# Designing a nanobody against RteC from Prevotellaceae

Target sequence, possibly a single domain of RteC: MSNKRDLKRTINYICSDLFAECIAASLYSGEPDQENVKALLASILNIHTNYICRISHPEPGVEKKLYFKNLIKNFNKDVSEVIDQINAMQ

Starting nanobody (VHH), numbered sequentially along the chain: QVQLQESGGGLVQPGGSLRLSCAASGDIFTSFRTGWYRQSPGKQRELVATIFLRRSTNHVYSVKGRFTISRENAKNAWYLQMNSLKPEDTGVYYCHAFYGLANDSWGQGTQVTVSS

Computed backbone of the complex, before any changes:
Amino acid sequence: MSNKRDLKRTINYICSDLFAECIAASLYSGEPDQENVKALLASILNIHTNYICRISHPEPGVEKKLYFKNLIKNFNKDVSEVIDQINAMQ
Amino acid sequence: QVQLQESGGGLVQPGGSLRLSCAASGDIFTSFRTGWYRQSPGKQRELVATIFLRRSTNHVYSVKGRFTISRENAKNAWYLQMNSLKPEDTGVYYCHAFYGLANDSWGQGTQVTVSS
Repeated sequence: MSNKRDLKRTINYICSDLFAECIAASLYSGEPDQENVKALLASILNIHTNYICRISHPEPGVEKKLYFKNLIKNFNKDVSEVIDQINAMQ
Repeated sequence: QVQLQESGGGLVQPGGSLRLSCAASGDIFTSFRTGWYRQSPGKQRELVATIFLRRSTNHVYSVKGRFTISRENAKNAWYLQMNSLKPEDTGVYYCHAFYGLANDSWGQGTQVTVSS
């Protein structure tokens, strides 16, 4: 399991790439729904902030290994949903 | 775990070209980033190029304009076109797929030798 610094660094990397990819997809789309693009960009920023915070401030009373295992699983699920929405922009 | 298989390596003269291919043997439809790394003897593995998922379009990350990465999502494959090869490009080239936090795969490596 990666230490907290590596985890945060990887999340920064993934979210930055998703943000850039969303912008690129909207530019190559013919007439993208601008409100949908804005909502998706906001979702990416919220994912970033939320997971960085959860890494920095783990919930007390939860076994540490299980906490980070679930955090990784949930992050990957949220990222997969963002990728599906980016791909749907056509 | 997805298995990755490189191909296209070999011996080539300086100034020549090679095209490396990486094929995934499992379902990696949701891989976020694919790429190529290389390792020369006595050195650490270094990034050569990556391409991010964007509806089968390419995101070129080249080495001094000589290398071009591309990806075919329908085939679960990606490629490294290497032009104007130099002896310093000699090394073992590894393909890499990243499909999530703490979730990645490496190929076994293919030798590229640039020598007269």

Every structure and binding effect described here is predicted by computation, not measured.

## CDR1 and CDR2

Trial 1 mutates the binder's Arg33 to Phe in CDR1, and the result ranks lower than the starting design, which remains the baseline. An aromatic ring replaces a positive charge, but neither version can be placed reliably on the target, so there are no contacts to explain the difference.

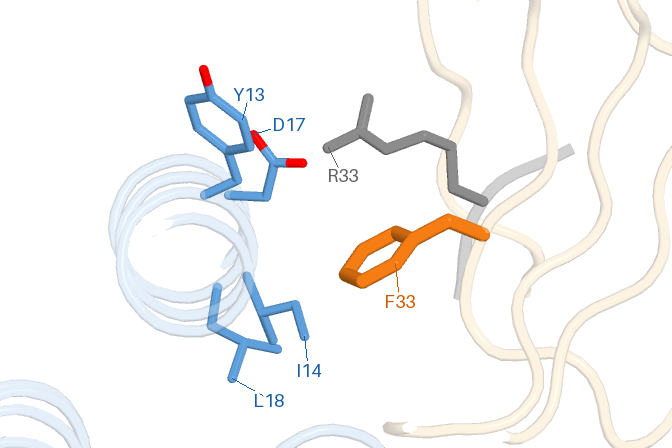
Arg33 to Phe, with the old side chain in gray, the new one in orange, and target residues Tyr13, Ile14, Asp17 and Leu18 in blue. Only one of the repeated predictions is pictured each time, with dashes for its possible hydrogen bonds; only those that persist from model to model count as bonds in the text.

Trial 2, Arg55 to Tyr in CDR2, ranks higher and becomes the baseline. The binder now has a well-defined position. Tyr55 lies against the target's Glu21, Ala24, Ala25 and Tyr28, makes a backbone hydrogen bond to Glu21, and hydrogen bonds to Gln90. The small alanines probably leave a shallow patch on the helix that a flat ring covers well.

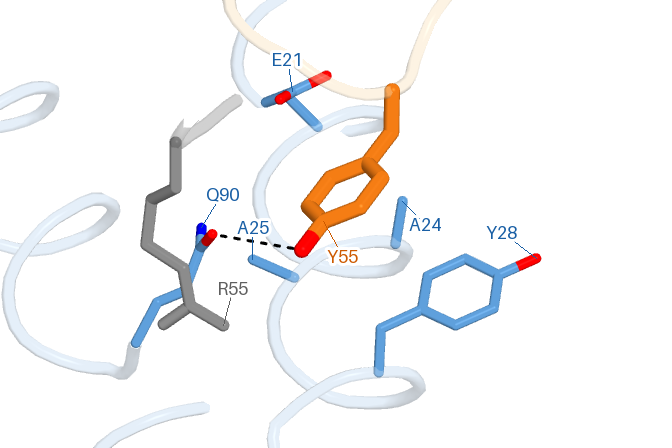
Arg55 to Tyr, with the old binder laid onto the new pose, near target Glu21, Ala24, Ala25, Tyr28 and Gln90.

In trial 3, changing Phe52 to Tyr in CDR2 ranks far lower. Phe52 rests against the target's Asp17, Leu18 and Glu21, whereas the variant has no dependable placement. Tyrosine adds only a hydroxyl, which suggests that this site lacks the room or the partner for a polar group at the ring's tip.

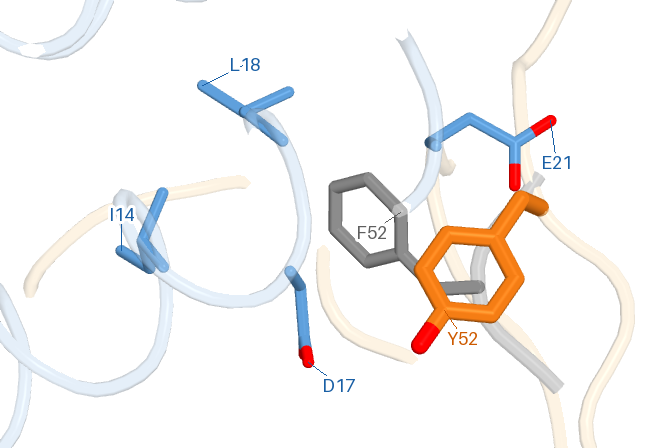
Phe52 to Tyr, beside target Ile14, Asp17, Leu18 and Glu21.

Trial 4 takes Arg54 to Lys in CDR2 and ranks about level with the baseline, so Arg54 stays. Both residues make a backbone hydrogen bond to the target's Glu21 and a hydrogen bond to its Gln90. Lysine gives up the packing against Gln90, which appears to matter little.

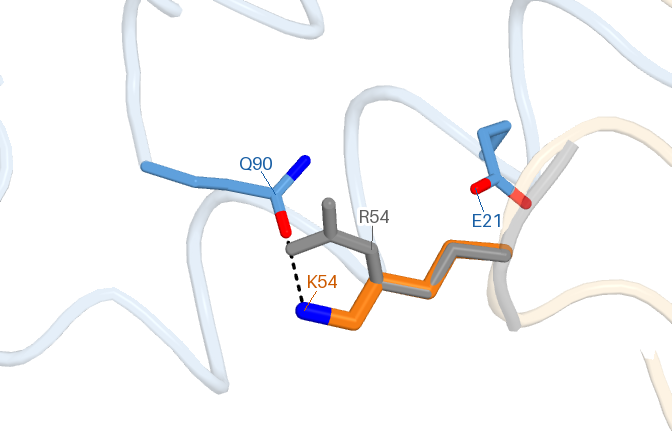
Arg54 to Lys, with target Glu21 and Gln90.

## CDR3 and the CDR2 contact patch

Trial 5 mutates Ala102 to Asp in CDR3. It ranks higher, and Asp102 joins Tyr55 in the baseline. Alanine has no consistent contact with the target, and aspartate only brushes the target's Ile72. So light a contact does not explain the gain, though an effect on loop shape or overall charge is possible.

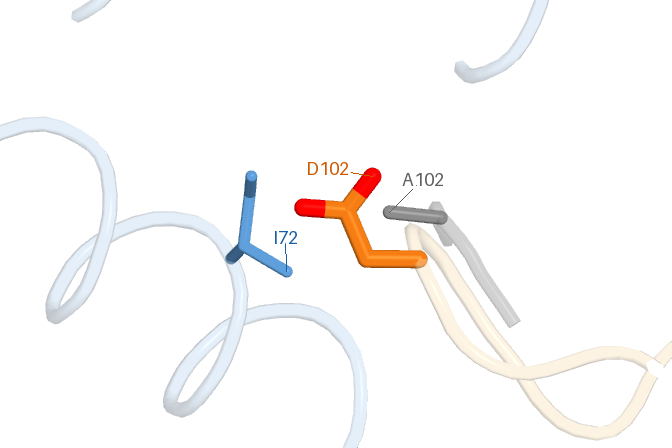
Ala102 to Asp, near target Ile72.

With Phe52 to Leu in CDR2, trial 6 ranks far lower. The baseline's ring lies on the target's Asp17, Leu18 and Glu21, and without it the binder's position becomes uncertain. Leucine is hydrophobic too, so the site seems to depend on the size and flat shape of phenylalanine.

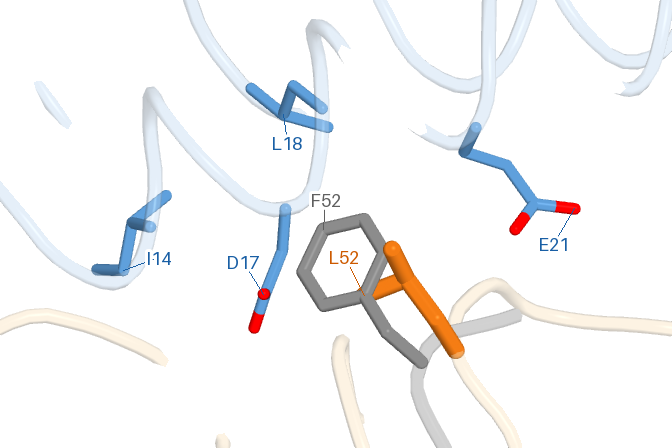
Phe52 to Leu, beside target Ile14, Asp17, Leu18 and Glu21.

Trial 7 changes Tyr55 to Asp in CDR2 and ranks far lower. Tyrosine covers the target helix from Glu21 to Tyr28, while the aspartate variant settles into no clear pose. A short carboxylate probably cannot cover the target's alanines, and it may also repel Glu21.

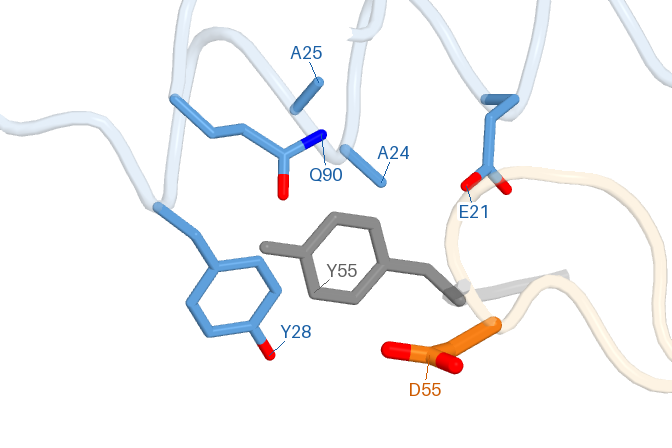
Tyr55 to Asp, with the variant laid onto the earlier pose, near target Glu21, Ala24, Ala25, Tyr28 and Gln90.

Mutating Leu53 to Tyr, also in CDR2, ranks far lower in trial 8. Leu53 touches both Glu21 and Ile83 of the target, spanning neighbouring helices. The variant cannot be positioned with confidence, perhaps because a long, rigid ring does not fit where the branched leucine sits.

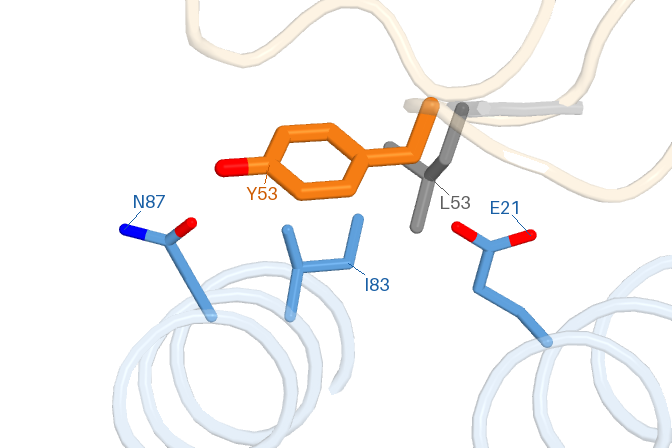
Leu53 to Tyr, with target Glu21, Ile83 and Asn87.

Trial 9, Phe98 to Arg in CDR3, ranks far higher and is carried forward with Tyr55 and Asp102. Phenylalanine packs against the target's Ile14, whereas arginine only grazes Thr10 and Ile14. Elsewhere, the binder's Thr30 and Phe52 both gain contact with the target's Ile83. The benefit may therefore be indirect, with a flexible side chain letting the other loops seat more closely.

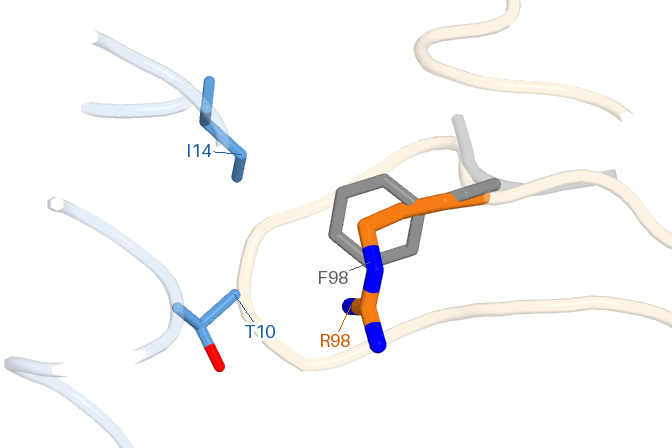
Phe98 to Arg, near target Thr10 and Ile14.

## The target surface from Asn76 to Asp84

In trial 10, Thr30 to Lys in CDR1 ranks far lower than the new baseline. Lysine forms a hydrogen bond with the target's Ser80 and a salt bridge with its Asp84, but neither this position nor the binder's Phe52 still packs against target Ile83. Surface polar contacts compete with water, and here they seem a poor trade for hydrophobic packing.

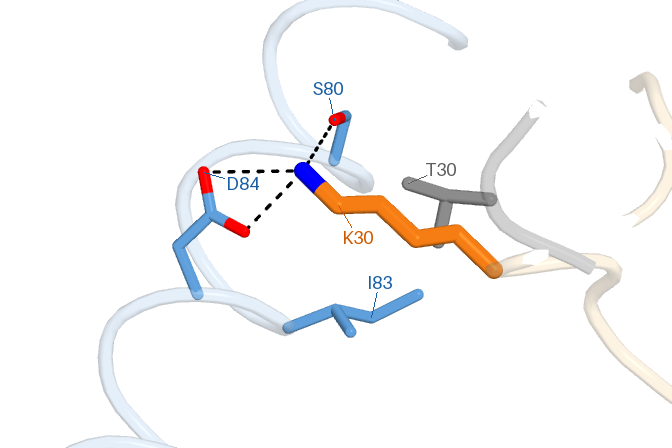
Thr30 to Lys, with target Ser80, Ile83 and Asp84.

Trial 11 mutates Gly100 to Arg in CDR3, and the design ranks far lower. Glycine just reaches the target's Asn76. Arginine lies against it more fully, but the binder's Phe52 loses target Ile83. The added bulk may shift the binder, or the loop may need glycine's backbone freedom.

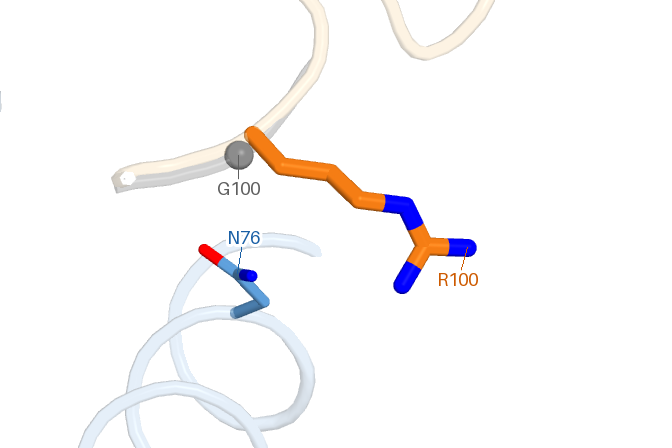
Gly100 to Arg, beside target Asn76.

Phe32 to Tyr, the CDR1 mutation in trial 12, ranks far lower. Both rings contact the target's Ile14, Val79 and Ile83, and tyrosine adds a hydrogen bond to Asn76, so the contacts alone do not account for the drop. Burying a hydroxyl beside this hydrophobic patch may cost more than the new bond returns.

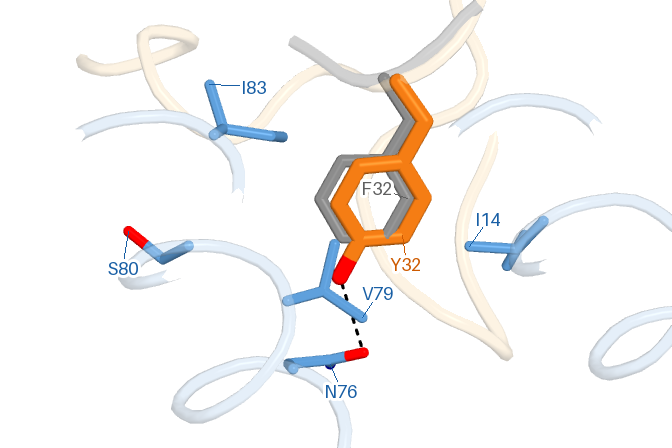
Phe32 to Tyr, among target Ile14, Asn76, Val79, Ser80 and Ile83.

## Around the target's Glu21 and Phe75

Trial 13 applies Phe52 to Leu to the baseline that now includes Arg98, and it ranks far lower. Leucine keeps contact with the target's Asp17 and Glu21 but misses Leu18 and Ile83, and the binder's Phe32 loses target Val79. The lost partners are all hydrophobic, which supports the idea that it takes the full ring to reach across both helices.

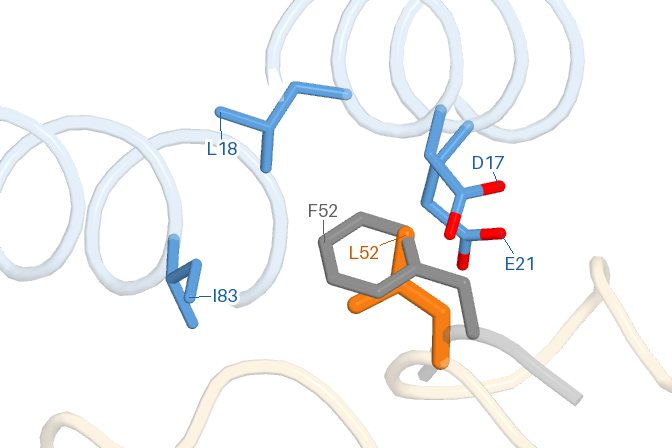
Phe52 to Leu, with target Asp17, Leu18, Glu21 and Ile83.

Changing Leu101 to Asn in CDR3 ranks far lower in trial 14. Leu101 sits among the target's Leu7, Thr10, Ile11, Ile72 and Phe75, with a backbone hydrogen bond to Asn76. The variant has no reliable pose. Asparagine is similar in size, but its polar amide is probably a poor match for this largely nonpolar pocket.

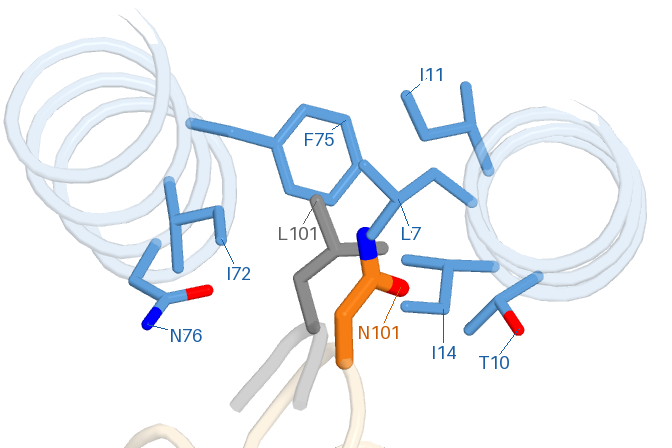
Leu101 to Asn, with the variant laid onto the earlier pose, near target Leu7, Thr10, Ile11, Ile72, Phe75 and Asn76.

Trial 15 takes Ser56 to Ala in CDR2 and ranks far lower. The backbone hydrogen bond to the target's Glu21 survives, but serine's side-chain bond to that residue gives way to simple packing. Since alanine lacks only the hydroxyl, that bond is the likely source of the difference.

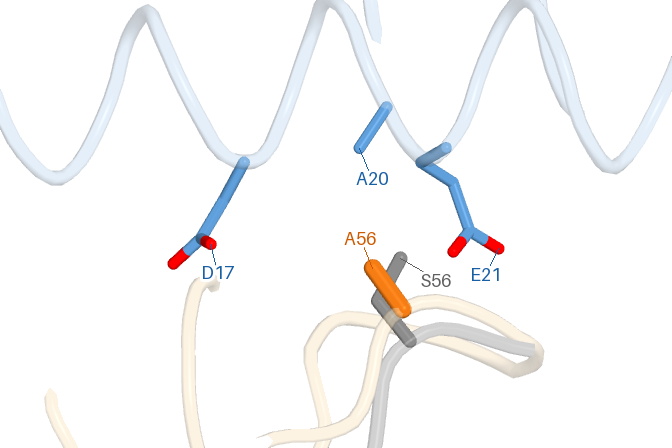
Ser56 to Ala, beside target Asp17, Ala20 and Glu21.

In trial 16, the binder with Leu101 to Ile in CDR3 ranks far lower. Isoleucine touches the same target residues as leucine and keeps the backbone bond to Asn76, so the contacts leave the result unexplained. Branching closer to the backbone may strain the loop or fill the pocket less snugly.

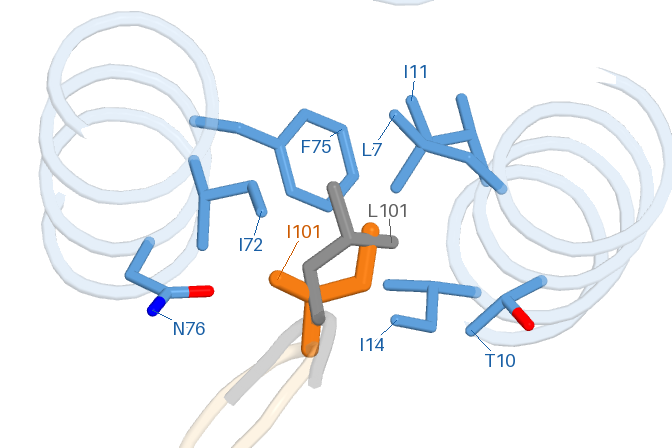
Leu101 to Ile, among target Leu7, Thr10, Ile11, Ile72, Phe75 and Asn76.

Trial 17, Ser56 to Phe in CDR2, ranks far lower. The ring meets the target's Asp17 and Ala20 and the backbone still bonds to Glu21, but the hydroxyl's bond is gone. The binder's Thr30 and Phe52 also lose target Ile83, suggesting that the bulk tilts the binder away from that helix.

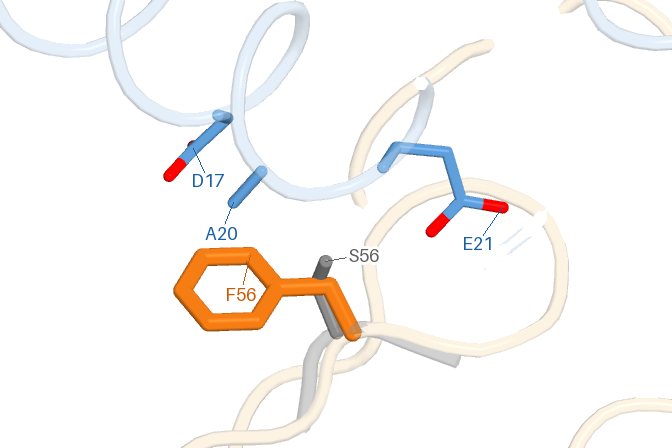
Ser56 to Phe, with target Asp17, Ala20 and Glu21.

Trial 18 mutates Tyr55 to Arg, restoring the starting residue, and ranks far lower. On the target, arginine gains a salt bridge to Glu21 and keeps Tyr28 and Gln90, but loses Ala24, Ala25 and the backbone bond to Glu21. The binder's Arg54 also loses its backbone bond there, and Thr30 and Phe52 part from target Ile83. A matching charge apparently cannot replace the way the ring seats the loop.

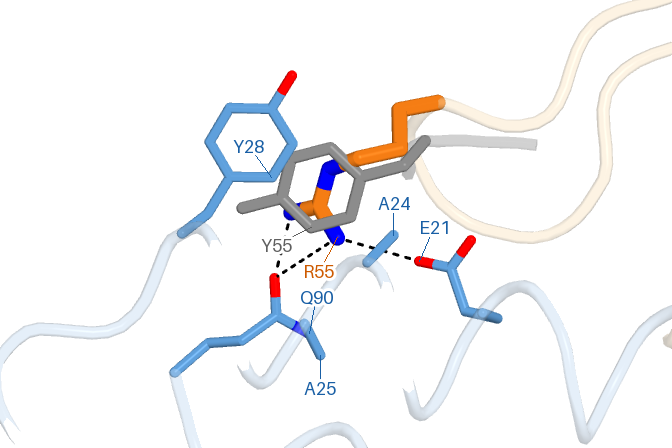
Tyr55 to Arg, near target Glu21, Ala24, Ala25, Tyr28 and Gln90.

With Ser56 to His in CDR2, trial 19 ranks lower. Histidine hydrogen bonds to the target's Asp17, packs against Asp17, Ala20 and Glu21, and retains the backbone bond. However, it lacks serine's side-chain bond to Glu21, and the binder's Phe52 loses target Ile83. The new polar contact may be why the drop is milder than with alanine or phenylalanine.

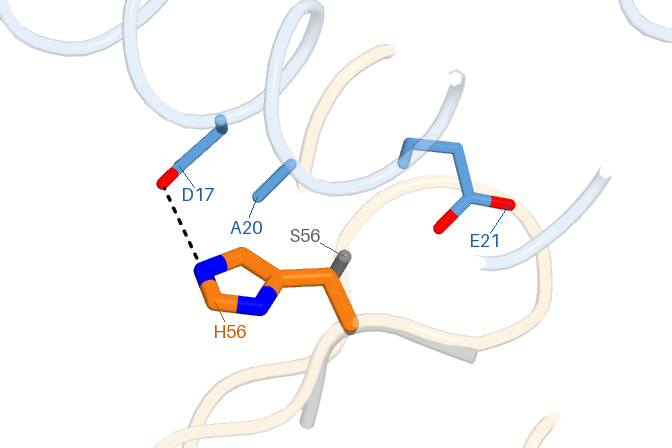
Ser56 to His, beside target Asp17, Ala20 and Glu21.

## The whole interface

The best design is the baseline from trial 9, which combines Arg55 to Tyr, Ala102 to Asp and Phe98 to Arg. It ranks far higher than the start, and its interface is predicted with confidence.

Final sequence: QVQLQESGGGLVQPGGSLRLSCAASGDIFTSFRTGWYRQSPGKQRELVATIFLRYSTNHVYSVKGRFTISRENAKNAWYLQMNSLKPEDTGVYYCHARYGLDNDSWGQGTQVTVSS

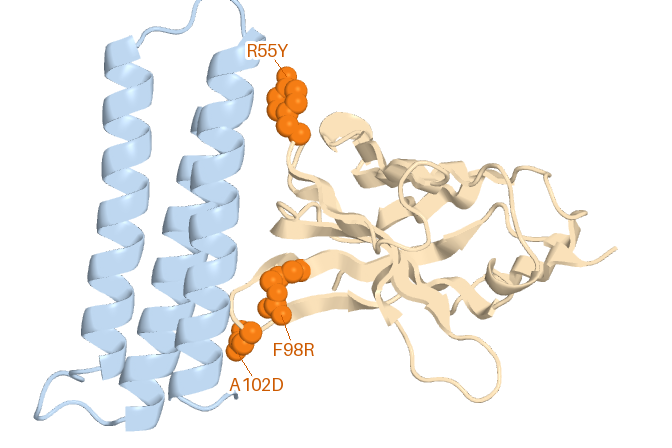
The final complex, with the target in pale blue, the binder in pale orange, and side chains that differ from the start as orange spheres.

The predictions favor a CDR2 that wraps the target's Glu21 in backbone hydrogen bonds from binder positions 54 to 56. Position 56 does best with serine's small hydroxyl, and position 55 with a tyrosine ring over the target's Ala24, Ala25 and Tyr28. Position 54 accepts arginine or lysine. In CDR1, Arg33 forms a salt bridge with target Asp17 in the final model, although its only replacement comes before there is a defined pose.

Predicted binding also rests on closely fitted hydrophobic side chains. The binder's Thr30, Phe32, Phe52 and Leu53 gather around the target's Ile83, and Leu101 fills the pocket lined by target Leu7, Ile11, Ile72 and Phe75. Elsewhere in CDR3, the predictions prefer glycine at 100, arginine at 98 and aspartate at 102, for reasons that direct contacts do not settle.

The predictions disfavor hydroxyls on the binder's Phe32 or Phe52, leucine at 52, polar or differently branched residues at 101, charged residues at 55, and the bulkier side chains tried at 30, 53, 56 and 100. Across these trials, they favor keeping the packing around target Ile83 and the hydrogen bonds to target Glu21 over gaining a new polar contact at their expense.